The binder covered a patch of coenzyme PQQ synthesis protein D, from Pleurocapsales, where an exposed strand edge lay beside helices bearing both nonpolar and charged side chains. The target sequence may represent a single domain of that protein. The binder was a nanobody, numbered here sequentially rather than by an antibody scheme. All structures and binding effects were computed, not measured.

Target: MIEENQIHALDYLGLSAGVRLHWSEVRQQHWLLFPEGALALNSTAVAILAQCNGYHSFEAIATALEKQFSDVKESDLQDLLSYMMKRGLLINQAQL

Starting nanobody: QVQLVESGGGLVQAGGSLRLSCAASGSISSNNTMGWYRQAPGKQRELVATISSGGIINYADSVKGRFTISRDNAKNTVYLQMNSLKPEDTAVYYCRHDSYYPHFRAVYWGQGTQVTVSS

Here is the predicted structure of the unmutated complex.
Amino acid sequence: MIEENQIHALDYLGLSAGVRLHWSEVRQQHWLLFPEGALALNSTAVAILAQCNGYHSFEAIATALEKQFSDVKESDLQDLLSYMMKRGLLINQAQL
Amino acid sequence: QVQLVESGGGLVQAGGSLRLSCAASGSISSNNTMGWYRQAPGKQRELVATISSGGIINYADSVKGRFTISRDNAKNTVYLQMNSLKPEDTAVYYCRHDSYYPHFRAVYWGQGTQVTVSS
């Protein structure tokens, strides 16, 4: 419902300071690590977050993933990225 | 975001009882698991008990028959009733919350509450 966390087509998204993507050899699992918790990620989420380097718009990310994954919905992209924005794990640099 | 608020730890004599609670607040998936882990000094953190939002329960062998996990879904609160406590149950007890989403699982820990069982 609340659009304050909604991602717009021209938003430029990157990981916040102190947030990092980590591969665990022991667990055979990709994690996004931050001070108060972690996200266990599947391959789709990893591909999405690999594009969040501050240099790609949301529109560009969605287009690139559409080519790579036929079953990825824009709503799934929105849900993941909005979750991260709401928790300060992702920053929007759209004013550049 | 998920915040975990723990309570109920303390000092108790062997054979006694304690009840731990952990309330989860914030944006919580309807599909989640809550539970308790513990860590004694110099040892690895170990599972104690978990309960899913659908009511699936697991216990560590060392606590079966003595500890009971339950939850109040309306309050997003998990409880651990600890009976017949032994000195080897002495540890910091941590609440854990896992929320499940289509492409990721969000994992959160509480700050921990000390349980000390004196002989």

The nanobody's CDR3 ran along the target's strand, making backbone hydrogen bonds to Ala38, Ala40 and the adjoining Asn42, and reached across to the helix carrying target Asp76, Leu80 and Tyr83. Each mutant was built on, and compared with, the best design so far, called the reference.

## Mutant 1: position 103

In p.His103Thr, the binder gave up a histidine that hydrogen-bonded to target Asn42 and Asp76 and rested against both and Thr44. The prediction placed this mutant above the starting design, and it became the reference. Threonine kept the packing and the backbone bond to Asn42 but lost the other hydrogen bonds. Its compact, β-branched side chain may have suited the extended backbone better.

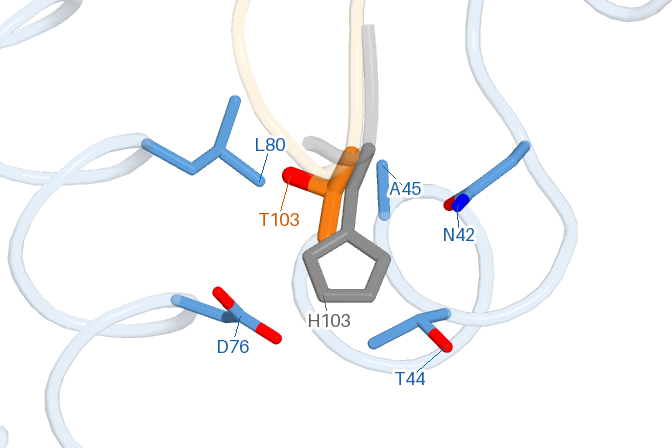
The site of p.His103Thr with target Asn42, Thr44 and Asp76; close-ups show the old side chain in gray, the new one in orange and target residues in blue. The close-ups each come from a single predicted structure, whose polar contacts are dashed; the text goes by what most predictions agree on, which may be fewer bonds.

## Mutant 2: position 107

Binder Val107, changed by p.Val107Glu, lay against target Trp31 and made a backbone bond to Ala38. The computed effect on binding was unfavorable. The mutant could not be placed reliably on the target, perhaps because a charged carboxylate made a poor neighbor for the tryptophan ring.

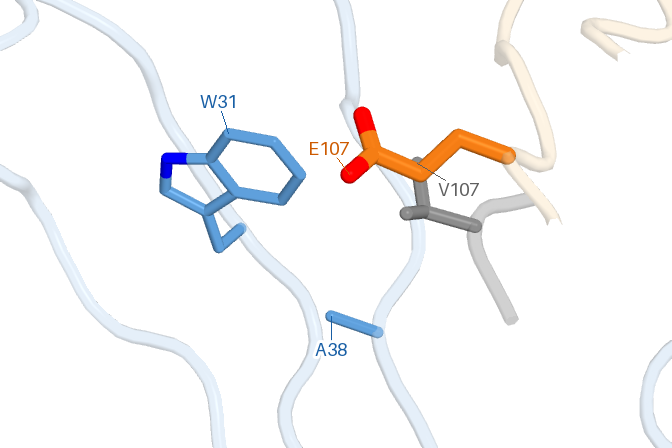
The site of p.Val107Glu with target Trp31 and Ala38.

## Mutant 3: position 106

The replacement p.Ala106Lys lengthened a binder side chain that only grazed target Ala38, Leu39 and Tyr83. Against the reference, it was predicted to leave a far poorer binder. No dependable pose emerged. Light contact need not mean spare room, and a long, charged lysine probably did not fit this largely nonpolar spot.

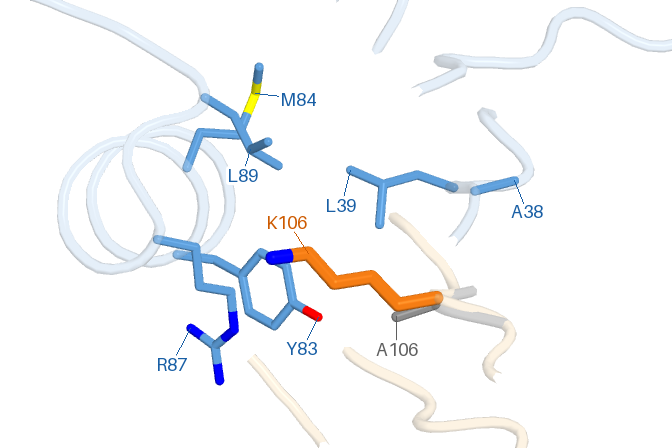
The p.Ala106Lys variant overlaid on the earlier pose, near target Ala38, Leu39 and Tyr83.

## Mutant 4: position 105

Before p.Arg105His, the binder's arginine lay against target Ala40 and paired with its backbone. The expectation from the model was much weaker binding, and the arrangement of the complex became uncertain. Histidine could in principle make the same backbone bond, so the contacts did not explain the loss.

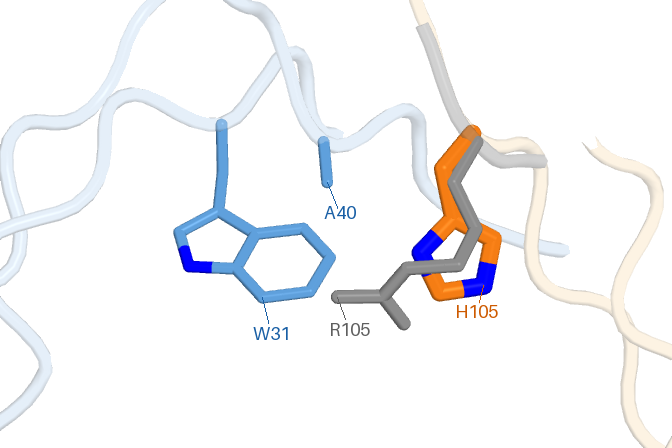
The site of p.Arg105His with target Trp31 and Ala40.

## Mutant 5: positions 27 and 101

The pair p.Ser27Pro + p.Tyr101Leu altered a CDR1 serine that hydrogen-bonded to target Lys86 and Arg87, and a CDR3 tyrosine that leaned on target Tyr83. Modelling put it below the reference, without a trustworthy pose. Proline cannot donate hydrogen bonds and leucine has no aromatic ring, so either change could have been responsible.

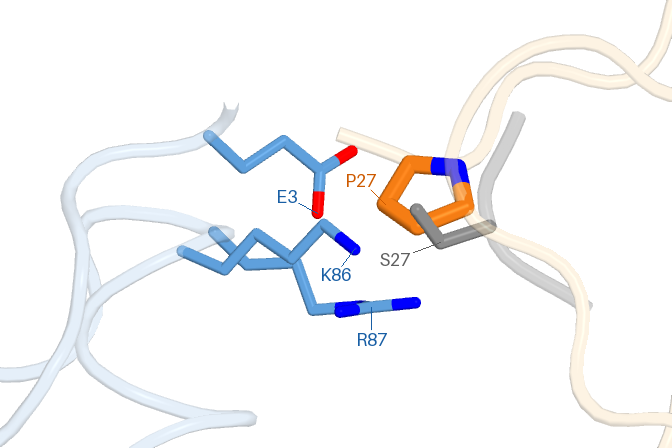
The p.Ser27Pro replacement with target Glu3, Lys86 and Arg87.

## Mutant 6: position 105

With p.Arg105Ile, a branched hydrocarbon replaced the binder arginine that touched and backbone-bonded to target Ala40. The predicted effect was roughly neutral, and the reference stayed unchanged. Isoleucine kept the backbone bond without the packing, suggesting that arginine's charge was dispensable.

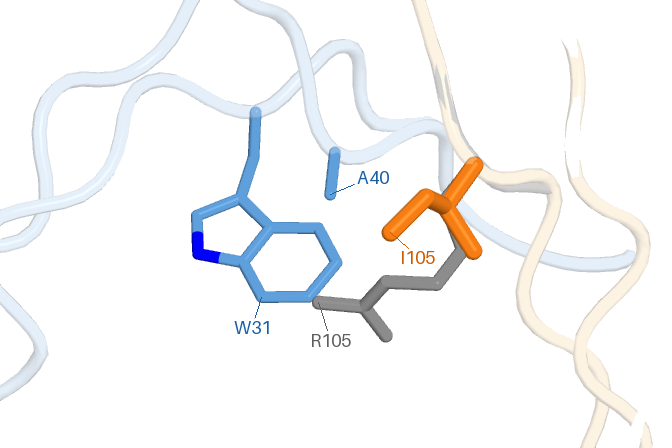
The site of p.Arg105Ile with target Trp31 and Ala40.

## Mutant 7: positions 105 and 106

In p.Arg105Lys + p.Ala106Gly, the binder lost the arginine paired with target Ala40 and the methyl group brushing target Ala38, Leu39 and Tyr83. The result was predicted to bind far more poorly than the reference, and had no reliable pose. Preserving the positive charge was not enough. Glycine may have loosened the strand, but its effect could not be separated from lysine's.

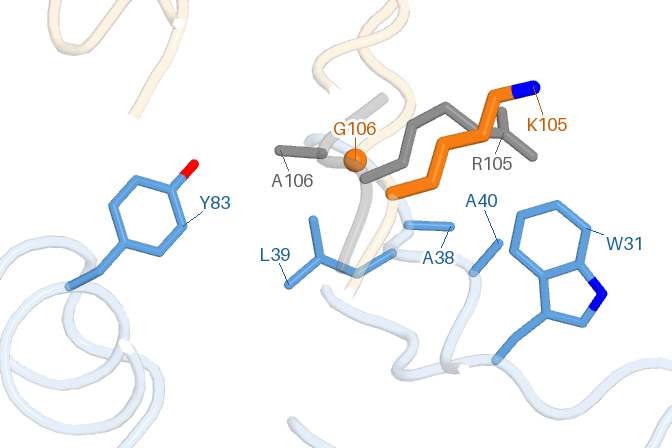
The p.Arg105Lys + p.Ala106Gly pair with target Ala38, Leu39, Ala40 and Tyr83.

## Mutant 8: positions 106 and 108

The replacements p.Ala106Ile + p.Tyr108Asn enlarged the binder's lightly engaged alanine and removed a tyrosine that contacted target Phe34 and hydrogen-bonded to target Tyr83. Binding was expected to weaken. The model settled on no convincing complex. Crowding at 106, lost nonpolar surface at 108, or both could have accounted for this.

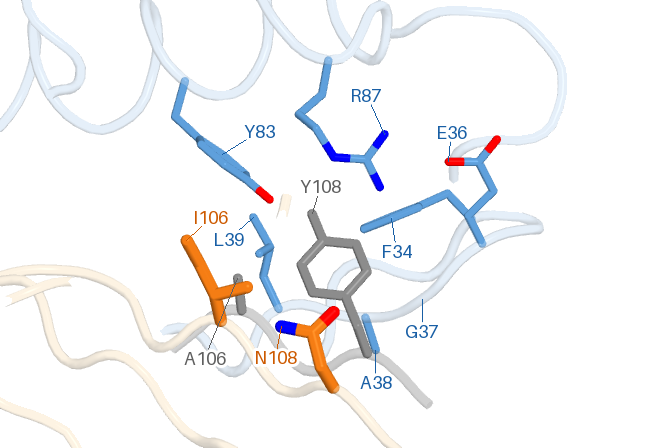
The p.Ala106Ile + p.Tyr108Asn pair with target Phe34, Ala38, Leu39 and Tyr83.

## Mutant 9: position 105

Through p.Arg105Met, the binder residue lying against and backbone-paired with target Ala40 stayed long but became uncharged. The prediction ranked it far below the reference, with its placement unresolved. Since isoleucine had been tolerated, losing the charge was an unlikely cause, and the contacts offered no other.

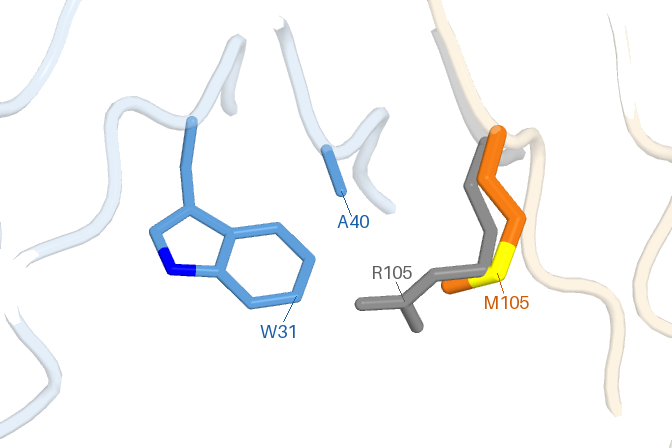
The site of p.Arg105Met with target Trp31 and Ala40.

## Mutant 10: position 108

The single replacement p.Tyr108Ile removed the binder's ring beside target Phe34 and its hydrogen bond to target Tyr83. The computed effect was strongly favorable, making this the new reference. Isoleucine nestled against target Phe34 and Arg87. Elsewhere, binder Val2 gained a backbone hydrogen bond to Arg87, while binder Phe104 and Ala106 gained contact with target Asp79 and Tyr83, respectively. A smaller nonpolar side chain plausibly let the binder settle closer.

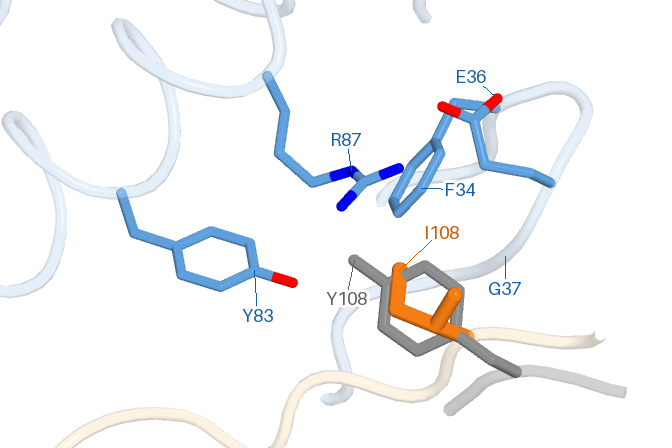
The site of p.Tyr108Ile with target Phe34, Tyr83 and Arg87.

## Mutant 11: positions 101 and 107

Before p.Tyr101His + p.Val107Leu, the binder's tyrosine rested on target Tyr83, while its valine by then held only the backbone bond to target Ala38. The pair was predicted to give a better binder and was carried forward.

His101 kept the Tyr83 contact and both touched and hydrogen-bonded to target Asp79. Leu107 kept the backbone bond and reached target Trp31. Binder Thr103 gained packing on target Ala45, Phe104 traded target Asp79 for Leu41, and Arg105 lost its packing on Ala40. A polar ring beside the acid and a longer hydrocarbon beside the tryptophan both made chemical sense, but neither was tested alone.

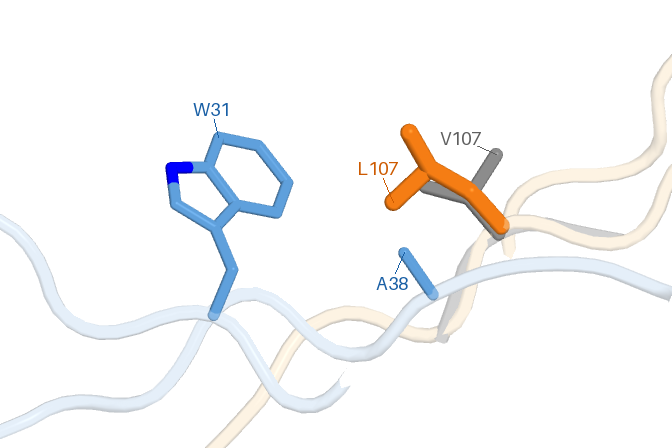
The p.Val107Leu replacement with target Trp31 and Ala38.

## Mutant 12: positions 101 and 105

The combination p.His101Arg + p.Arg105Trp changed the binder histidine engaging target Asp79 and Tyr83, and the arginine backbone-bonded to target Ala40. The model suggested greatly weakened binding and gave no credible pose. Although arginine can pair with aspartate, its length or the tryptophan's bulk may have disturbed the fit.

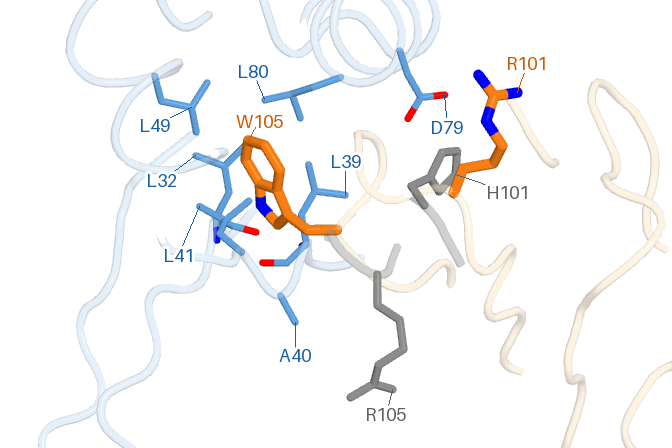
The p.His101Arg + p.Arg105Trp variant overlaid on the earlier pose, near target Leu39, Ala40, Leu41 and Asp79.

## Mutant 13: position 104

The replacement p.Phe104Tyr added a hydroxyl to the binder ring seated among target Leu39, Leu41, Leu80 and Tyr83. Prediction placed it below the reference. Tyrosine kept those contacts and added packing and a hydrogen bond with target Asp79, but binder His101 lost its contact with Tyr83. The new bond apparently did not repay that loss or the cost of bringing a polar group into a greasy pocket.

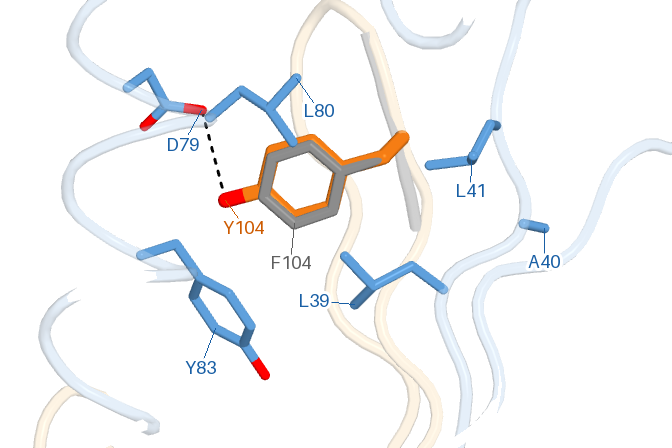
The site of p.Phe104Tyr with target Leu39, Leu41, Asp79, Leu80 and Tyr83.

## Mutant 14: position 105

Here p.Arg105Met was applied to the updated reference, whose arginine made only the backbone bond to target Ala40. The predicted effect was strongly unfavorable, again with no dependable pose. The intervening changes had not made methionine acceptable.

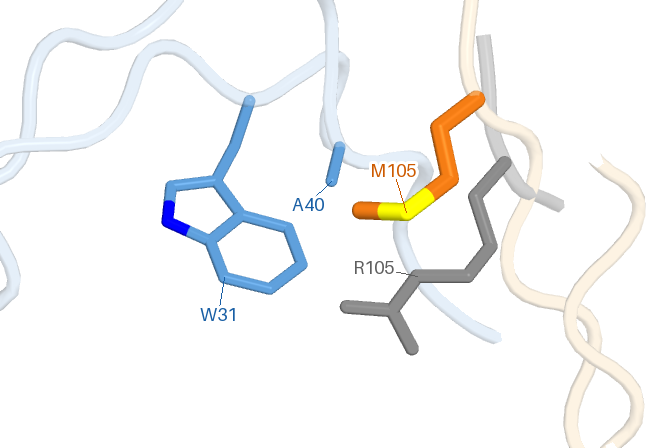
The site of p.Arg105Met in the updated binder, with target Trp31 and Ala40.

## Mutant 15: positions 29, 56 and 105

In p.Ser29Asp + p.Ile56Ser + p.Arg105Ile, the binder's CDR1 serine and CDR2 isoleucine had no lasting target contact, while the arginine paired with the backbone of target Ala40. Together they were predicted to improve on the reference, and all were kept. Ile105 preserved the backbone bond, and Asp29 and Ser56 made no stable contact. The contacts therefore did not explain the gain, and isoleucine alone had been about neutral in an earlier background.

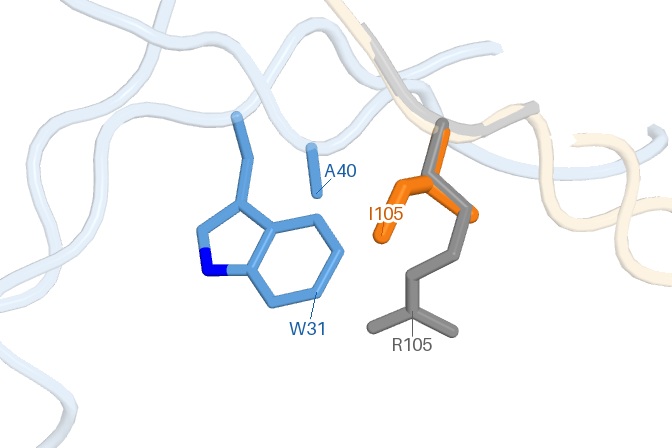
The p.Arg105Ile replacement with target Trp31 and Ala40.

## Mutant 16: position 104

With p.Phe104Ser, a small polar group replaced the binder ring enclosed by target Leu39, Leu41, Leu80 and Tyr83. Binding was expected to fall sharply, and no reliable complex formed in the model. Serine presumably left the nonpolar pocket unfilled.

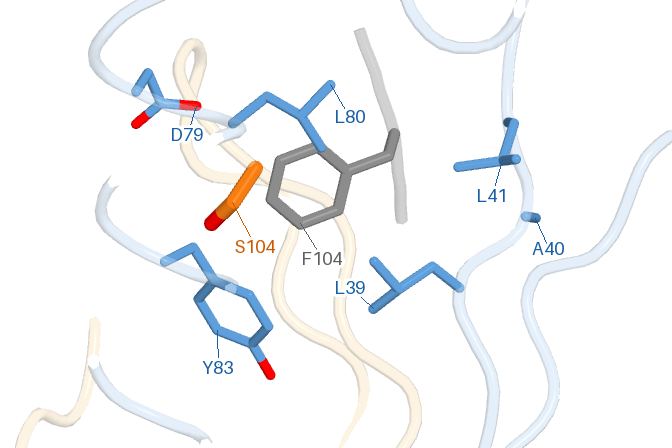
The p.Phe104Ser variant overlaid on the earlier pose, near target Leu39, Leu41, Leu80 and Tyr83.

## Mutant 17: position 105

The replacement p.Ile105Trp enlarged the binder residue that backbone-bonded to target Ala40. It was computed to rank far below the reference, with the pose in doubt. Bulk may have disrupted the strand pairing, although size alone could not explain this position's preferences.

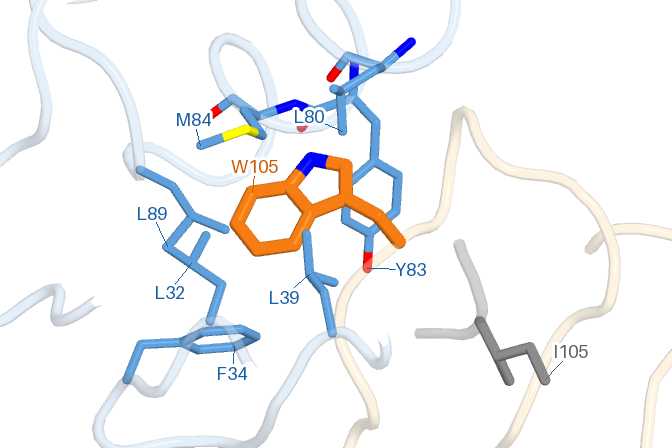
The p.Ile105Trp variant overlaid on the earlier pose, near target Phe34, Leu39, Leu80 and Tyr83.

## What the predictions favored

The best design overall was mutant 15, carrying p.Ser29Asp + p.Ile56Ser + p.Tyr101His + p.His103Thr + p.Arg105Ile + p.Val107Leu + p.Tyr108Ile. It was predicted to bind far better than the start, with a confidently modelled interface.

Final nanobody: QVQLVESGGGLVQAGGSLRLSCAASGSIDSNNTMGWYRQAPGKQRELVATISSGGSINYADSVKGRFTISRDNAKNTVYLQMNSLKPEDTAVYYCRHDSYHPTFIALIWGQGTQVTVSS

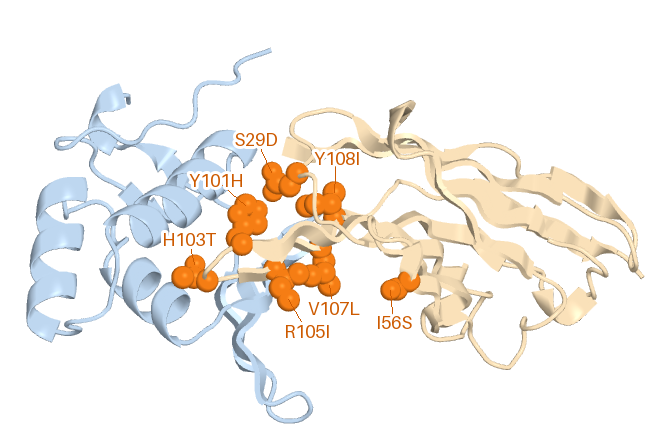
The whole final complex, with the target in pale blue, the binder in pale orange and side chains that differ from the start as orange spheres.

The predictions favored a CDR3 that extended the target's sheet. Binder residues 103, 105, 107 and the framework's Trp109 made backbone bonds to target Asn42, Ala40, Ala38 and Glu36, respectively, while the binder's N-terminus met target Lys86 and Arg87.

Along that strand, the preferred binder side chains were mostly nonpolar or compact: phenylalanine at 104 in the pocket of target Leu39, Leu41, Leu80 and Tyr83, threonine at 103, a small alanine at 106, and isoleucine at 108 against target Phe34 and Arg87. Leucine at 107 beside target Trp31 and histidine at 101 beside target Asp79 were favored as a pair. Position 105 accepted arginine or isoleucine, for reasons the contacts left unclear.

The predictions argued against serine or tyrosine at 104, lysine at 106, glutamate at 107, and histidine, methionine or tryptophan at 105. On this surface, a close fit around an intact backbone pairing appeared to matter more than extra side-chain hydrogen bonds.